# Reading a nanobody interface, swap by swap

The surface this nanobody covers is mostly helical, with aromatic side chains flanked by acidic and basic ones. It belongs to a DUF3106 domain-containing protein from Pseudomonadaceae.

Target sequence: MSAWNLALRPADERQAMEDEKARLFEFWQLNLDRAKAEAAKILSEKDRRKSKWKDWAHEQIAALSPPEYQEMVRREIER

Starting nanobody: QVQLQESGGGLVQAGGSLRLSCAASGSTFTFDAMGWYRQAPGKLRELVAAISIDGFTRYADSVKGRFTISRDNAKNTVYLQMNSLKAEDTAVYYCNALLFSGGSILDYWGQGTQVTVSS

This is the structural model for those sequences.
């Protein structure tokens, strides 16, 4: 790649950023209900597990994948 | 602290119109996307309309041609113009705002506003 092609890189980078935002929105839209249900399930154990709930919940969250879904569930729990 | 406040809901006759508004407070930034979701009793929440910071829109098929989403970036406010309302549009309408952060999404929600369409 020659150096004189650098003028096209910012436009390509802007398009890649817009494509990533679209991907994140679609992922979020598709997984929102599932993430809320998972969070509710984890939260429902709080009274039963008492002081042990926090470490247990961290382990449940850590086992989730992909990282984008894991973060959605964590955010729902921490609301 | 970010808060979203809906207004403009209420009771309207079939064929009528309503305009929903949602203003965000407690933020110093413009959201990457804002939108409206709705949920009727016994049904799943569904996307009604979304609008990007750049003005690109997306609509559920059931509302295309009848509803128009718009936003005022300077006021951090999103609007939904609902025309030709039908009984099936009866639901709680929730304002939604998204901020893209570190490869993930921060999502914010209003408390909802009831829209009831009567015959």

Residues are numbered sequentially along each chain, with no antibody numbering scheme. Every structure and outcome here is computed, and none has been confirmed by experiment.

At the start, the binder's CDR3 loop and nearby framework gather around the target's Trp28. CDR3 also reaches the target's Arg75 and Arg79, while CDR2 meets its Phe25 and Glu26. Each step makes one or more swaps in the running best, initially the starting nanobody, and is compared with it.

1. Are G103A and D107Y together predicted to impair binding? Result: yes, severely. In CDR3, Gly103 only grazes the target, but Asp107 hydrogen-bonds to the target's Trp28 and forms salt bridges with its Arg75 and Arg79. The variant has no reliable placement on the target. Tyrosine's lack of charge is a plausible cause, though the swaps cannot be separated.

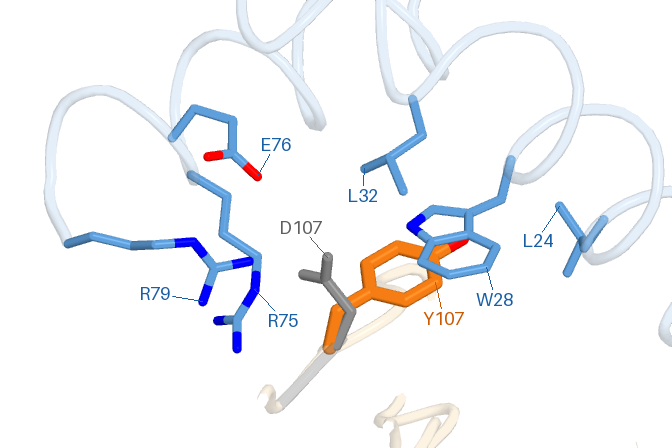
D107Y overlaid on the earlier pose near target Trp28, Arg75 and Arg79, with the old side chain gray, the new one orange and target residues blue. The close-ups each come from a single predicted structure, whose polar contacts are dashed; a bond that most other predictions lack is treated as absent in the text.

2. Any predicted binding penalty from R58T? Result: yes, a large one. Arg58 in CDR2 rests against the target's Phe25 and pairs with its Glu26. Threonine is short and neutral, so it probably does neither job, and the modelled complex becomes uncertain.

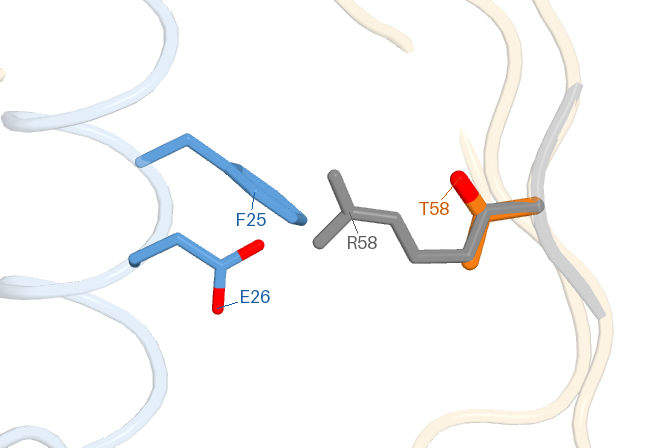
R58T overlaid on the earlier pose, beside target Phe25 and Glu26.

3. Might the variant with S104R and Y108Q be expected to bind more poorly? Result: yes, much more poorly. Both CDR3 residues are peripheral, with Ser104 brushing the target's Leu24 and Glu71, and Tyr108 its Arg75. Such light contacts do not explain why no dependable pose emerges.

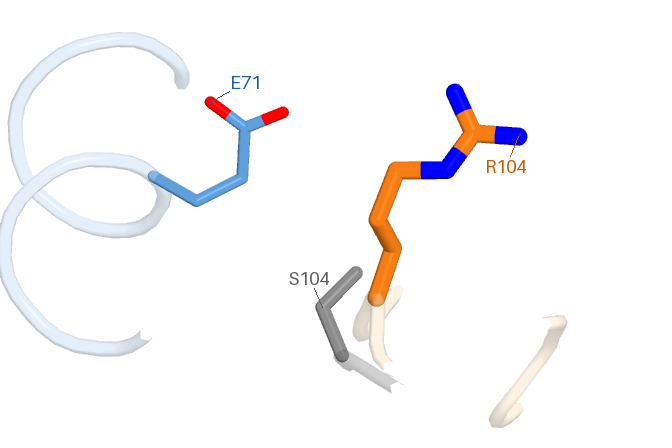
S104R overlaid on the earlier pose, beside target Glu71.

4. Verdict on F100M with S104T? Result: predicted to be strongly detrimental. Phe100 in CDR3 lies against the target's Lys21. Methionine trades that flat ring for a flexible chain, while threonine adds a branch at nearby position 104. Either could be why the binder finds no clear position.

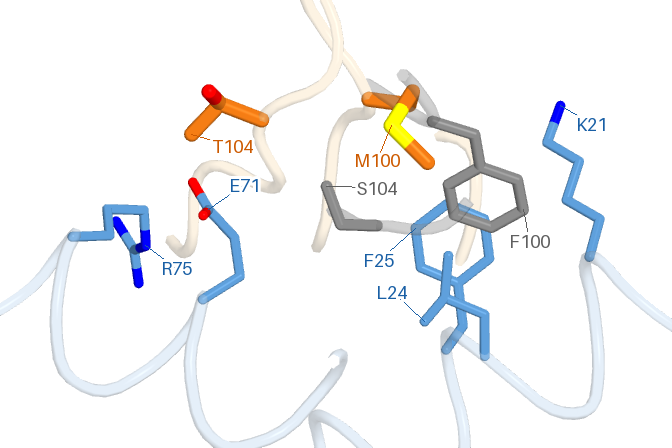
F100M and S104T with target Lys21, Leu24, Phe25, Glu71 and Arg75.

5. Does R58L do anything to predicted binding? Result: yes, it weakens it. The binder adopts a different pose, with Leu58 against the target's Glu26 and Leu30. As with threonine, the salt bridge is gone, which suggests that hydrophobic contact cannot replace the positive charge.

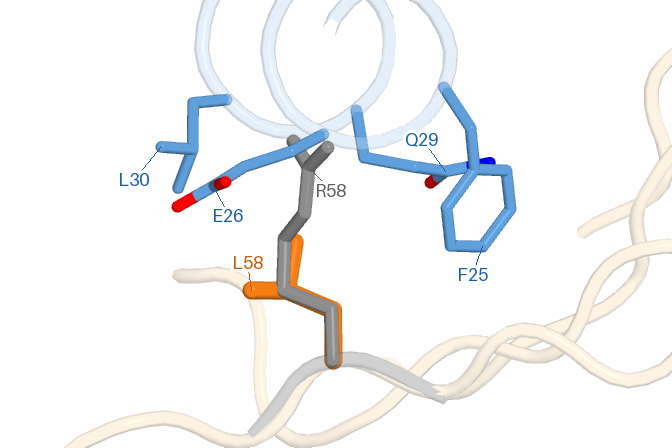
R58L near target Phe25, Glu26, Gln29 and Leu30, with the old binder overlaid on the new pose.

6. Do S101G and D107S give better predicted affinity than the running best has? Result: no, far poorer. Ser101 in CDR3 has no stable target contact, although glycine could loosen the loop. Serine at 107 removes the charge facing the target's arginines. The pose is unresolved, and either swap may contribute.

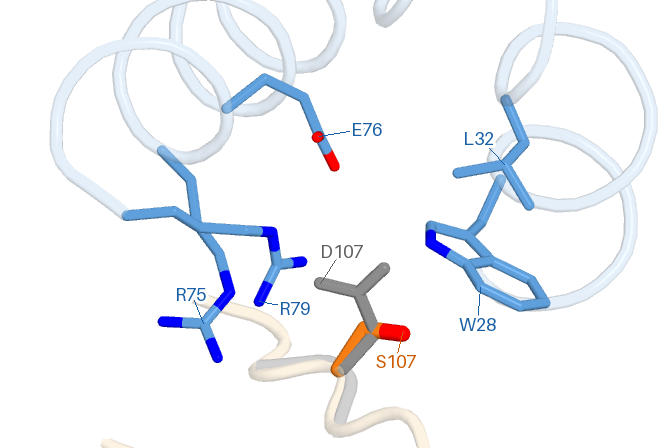
D107S overlaid on the earlier pose, near target Trp28, Arg75 and Arg79.

7. Is L98F predicted to impair binding? Result: yes, badly. Leu98 in CDR3 nestles against the target's Phe25 and Trp28. Phenylalanine is also hydrophobic, but larger and more rigid, and the variant cannot be placed with confidence. The space by those rings may simply be too tight.

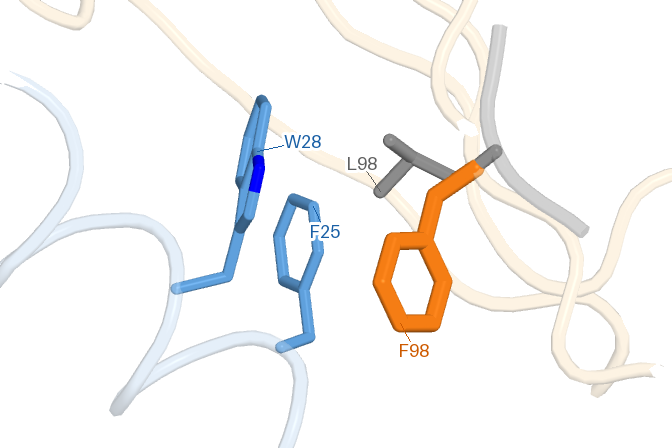
L98F with target Phe25 and Trp28.

8. Any predicted penalty from S52L? Result: none; it's a bonus. Ser52 in CDR2 makes no lasting contact, whereas leucine reaches the target's Ala22 and Phe25. The binder's Ala33 and Ala50 now also meet that phenylalanine, and its Asp32 meets the target's Lys21. Leucine appears to fill a hydrophobic gap and seat its neighbors more closely. S52L is carried forward in the new running best.

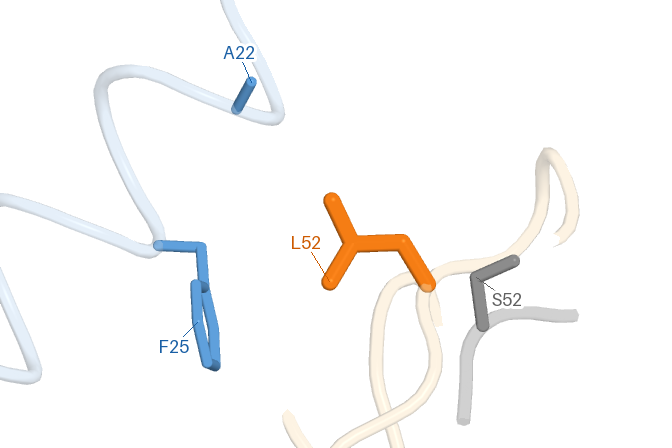
S52L with target Ala22 and Phe25.

9. Might the D107Q variant be expected to bind more poorly? Result: yes, far more poorly. Glutamine can hydrogen-bond, but it cannot keep aspartate's salt bridges to the target's Arg75 and Arg79, and no trustworthy pose remains. This lone swap suggests that the negative charge matters, though the extra length may hurt too.

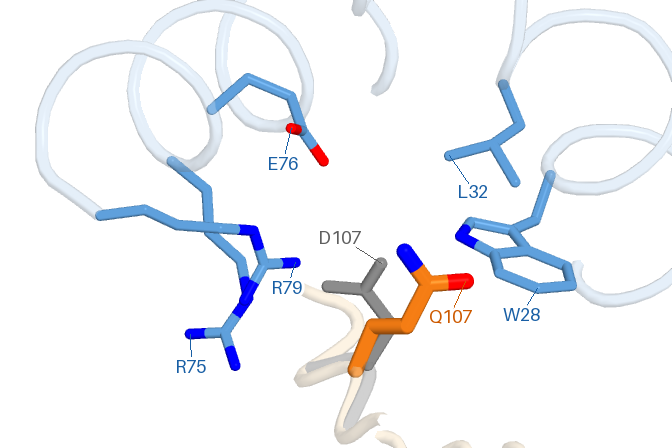
D107Q overlaid on the earlier pose, near target Trp28, Arg75 and Arg79.

10. Verdict on L52F with F100Y? Result: highly detrimental in the prediction. In the running best, Leu52 and Phe100 both touch the target's Phe25, and Phe100 also contacts its Lys21 and Leu24. Both swaps add bulk, so crowding could explain the ill-defined complex, but this pair cannot show which is responsible.

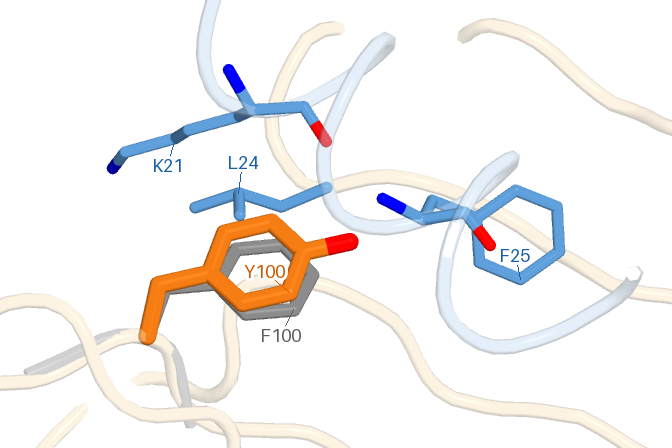
F100Y overlaid on the earlier pose, with target Lys21, Leu24 and Phe25.

11. Do R58G and D107H do anything to predicted binding? Result: yes, they weaken it greatly. Glycine removes the side chain that pairs with the target's Glu26, and histidine offers no negative charge to its arginines. The binder has no settled position, consistent with the earlier losses at both sites.

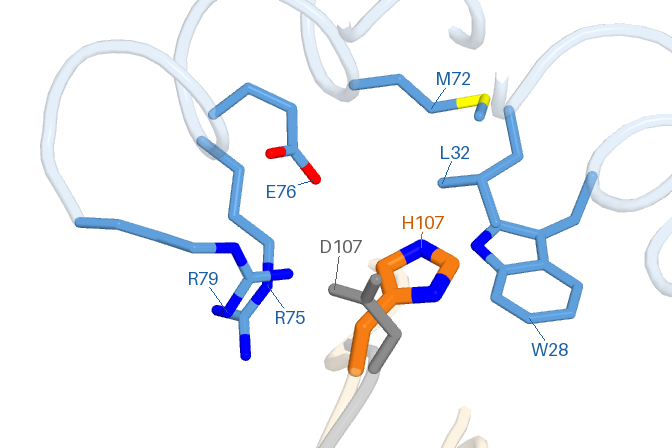
D107H overlaid on the earlier pose, near target Trp28, Arg75, Glu76 and Arg79.

12. Do L52R and Y108R give better predicted affinity than the running best has? Result: no, poorer. Arg52 keeps contact with the target's Ala22 but not its Phe25, and Arg108 has no steady partner. The pose shifts, drawing the binder's Tyr37 off the target's Trp28 while its Leu47 reaches the target's Gln29. A charge may suit the hydrophobic spot at 52 poorly, but neither swap is isolated.

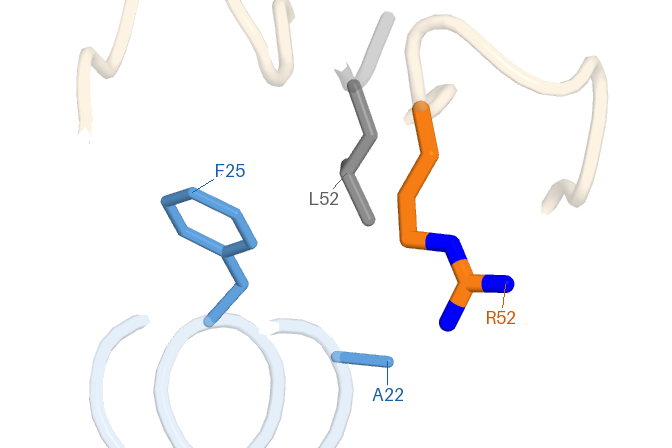
L52R with target Ala22 and Phe25.

13. Is F100Y alone predicted to impair binding? Result: yes, severely. One added hydroxyl on the ring that meets the target's Lys21, Leu24 and Phe25 leaves the pose in doubt. The site may lack room or a partner for that polar group. This swap could account for step 10, so L52F remains unjudged.

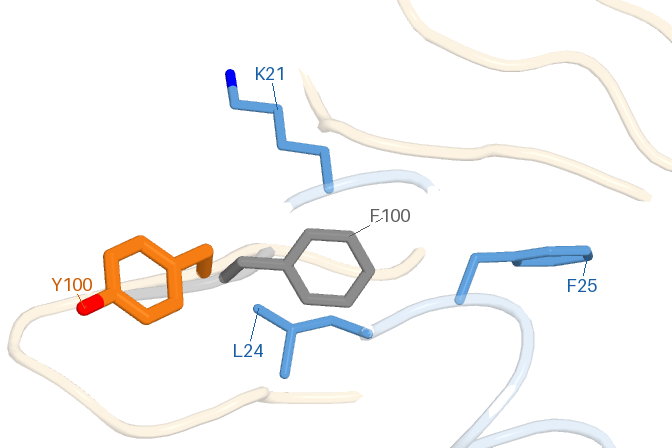
F100Y overlaid on the earlier pose, beside target Lys21, Leu24 and Phe25.

14. Any predicted penalty from A50G with D107T? Result: yes, a heavy one. Glycine removes the CDR2 methyl group that touches the target's Phe25, and threonine removes the charge at 107. No convincing pose is found. The lost charge could be enough, so this says little about position 50.

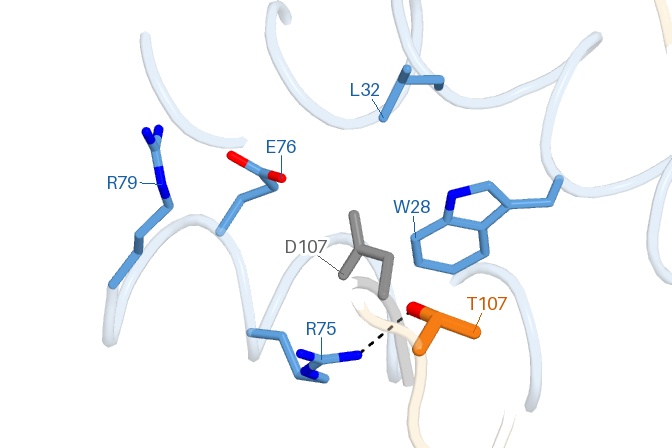
D107T with target Trp28, Arg75, Glu76 and Arg79.

15. Might the variant with A50R and F100S be expected to bind more poorly? Result: yes, by a wide margin. Arginine puts a long, charged chain where alanine meets the target's Phe25, and serine strips away the ring at 100. Either could disrupt this hydrophobic patch and leave the binder's placement uncertain.

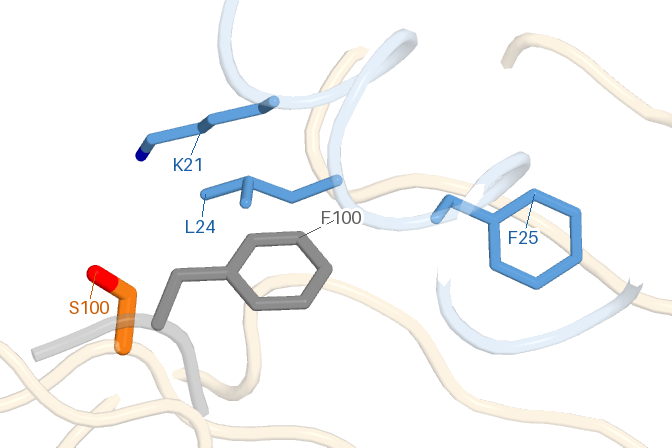
F100S overlaid on the earlier pose, with target Lys21, Leu24 and Phe25.

16. Verdict on T30S? Result: predicted to be strongly detrimental. The swap removes just a methyl group from CDR1, and neither threonine nor serine has a steady contact with the target. The contacts do not explain this drop.

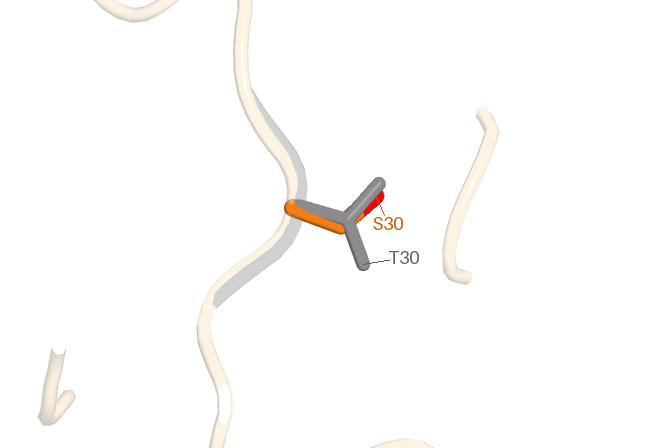
T30S with the old binder overlaid on the new pose, and no target residue near enough to draw.

17. Do D32E and Y108E do anything to predicted binding? Result: yes, they weaken it sharply. Asp32 in CDR1 forms a salt bridge with the target's Lys21, and glutamate keeps the charge on a longer chain. Glu108 puts an acid where tyrosine brushes the target's Arg75. Both look reasonable by charge, yet the pose is unreliable, and the contacts offer no clear reason.

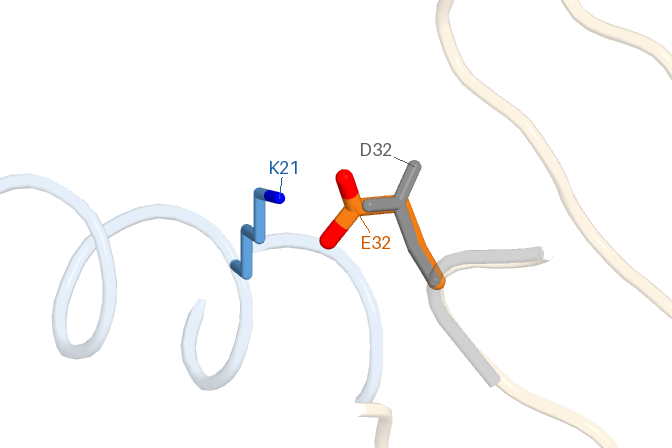
D32E overlaid on the earlier pose, beside target Lys21.

18. Do D32Y and N96I give better predicted affinity than the running best has? Result: no, about equal. Tyr32 gives up the salt bridge but lies against the target's Lys21 and Phe25. In CDR3, Ile96 touches the target's Trp28 just as asparagine does. The target's Gln29 changes hydrogen-bond partner, from the binder's Tyr37 to its Arg58. Gains and losses may cancel, and the pair is not kept.

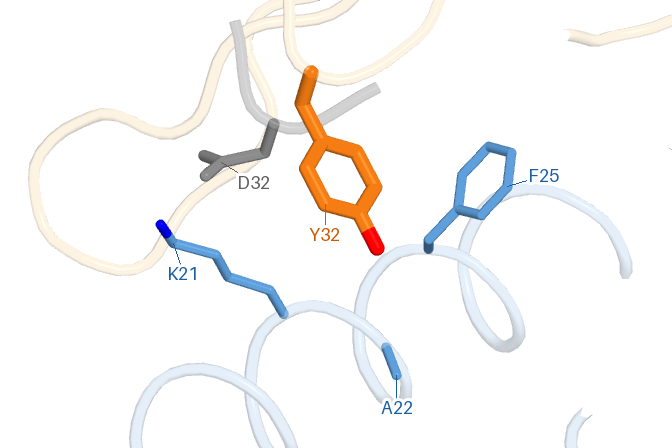
D32Y with target Lys21, Ala22 and Phe25.

19. Are T30S and G103S together predicted to impair binding? Result: no, they improve it. Ser30 still has no steady contact. In CDR3, Gly103 only skims the target's Glu68, whereas Ser103 rests on its Pro67. The binder's Ile105 and Trp109 lose contact with the target's Leu24 and Leu32, respectively. Since T30S alone fares badly, G103S makes the difference here, perhaps through the new contact or a firmer loop, though it is never tried by itself. Both swaps are kept.

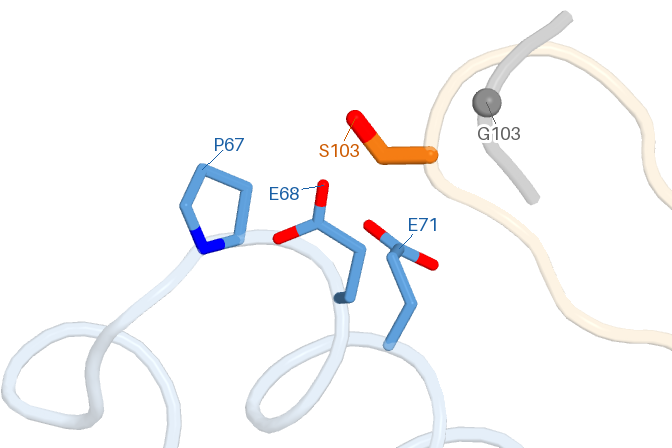
G103S with target Pro67, Glu68 and Glu71.

The best design overall carries T30S, S52L and G103S. It has a confidently modelled interface and is predicted to bind far better than the starting nanobody.

Final nanobody: QVQLQESGGGLVQAGGSLRLSCAASGSTFSFDAMGWYRQAPGKLRELVAAILIDGFTRYADSVKGRFTISRDNAKNTVYLQMNSLKAEDTAVYYCNALLFSGSSILDYWGQGTQVTVSS

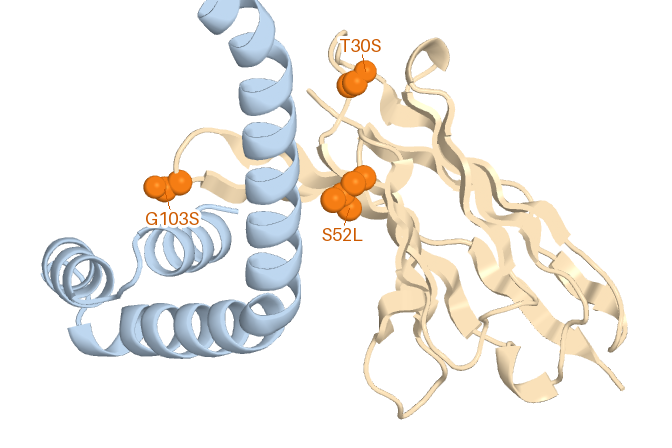
The whole final complex, with the target pale blue, the binder pale orange and the side chains that differ from the start as orange spheres.

So what does this target want? The predictions favor closely fitted hydrophobic cover around its Phe25 and Trp28. The binder's Ala50, Leu52, Leu98 and Phe100 surround the first, while Tyr37, Asn96, Leu98, Ile105 and Trp109 meet the second. Leucine is favored at 52 and 98, and phenylalanine at 100.

Around that core, the predictions favor matched charges: the binder's Asp107 for the target's Arg75 and Arg79, and its Arg58 for the target's Glu26. The salt bridge from the binder's Asp32 to the target's Lys21 looks more negotiable, since tyrosine is tolerated there alongside N96I. At the edge, serine at 103 is favored in the company of Ser30.

The changes to avoid, on these predictions, are removing the charge at 58 or 107, enlarging Leu98 and adding a hydroxyl to Phe100. Positions away from the interface also call for care, since T30S alone carries a large computed penalty.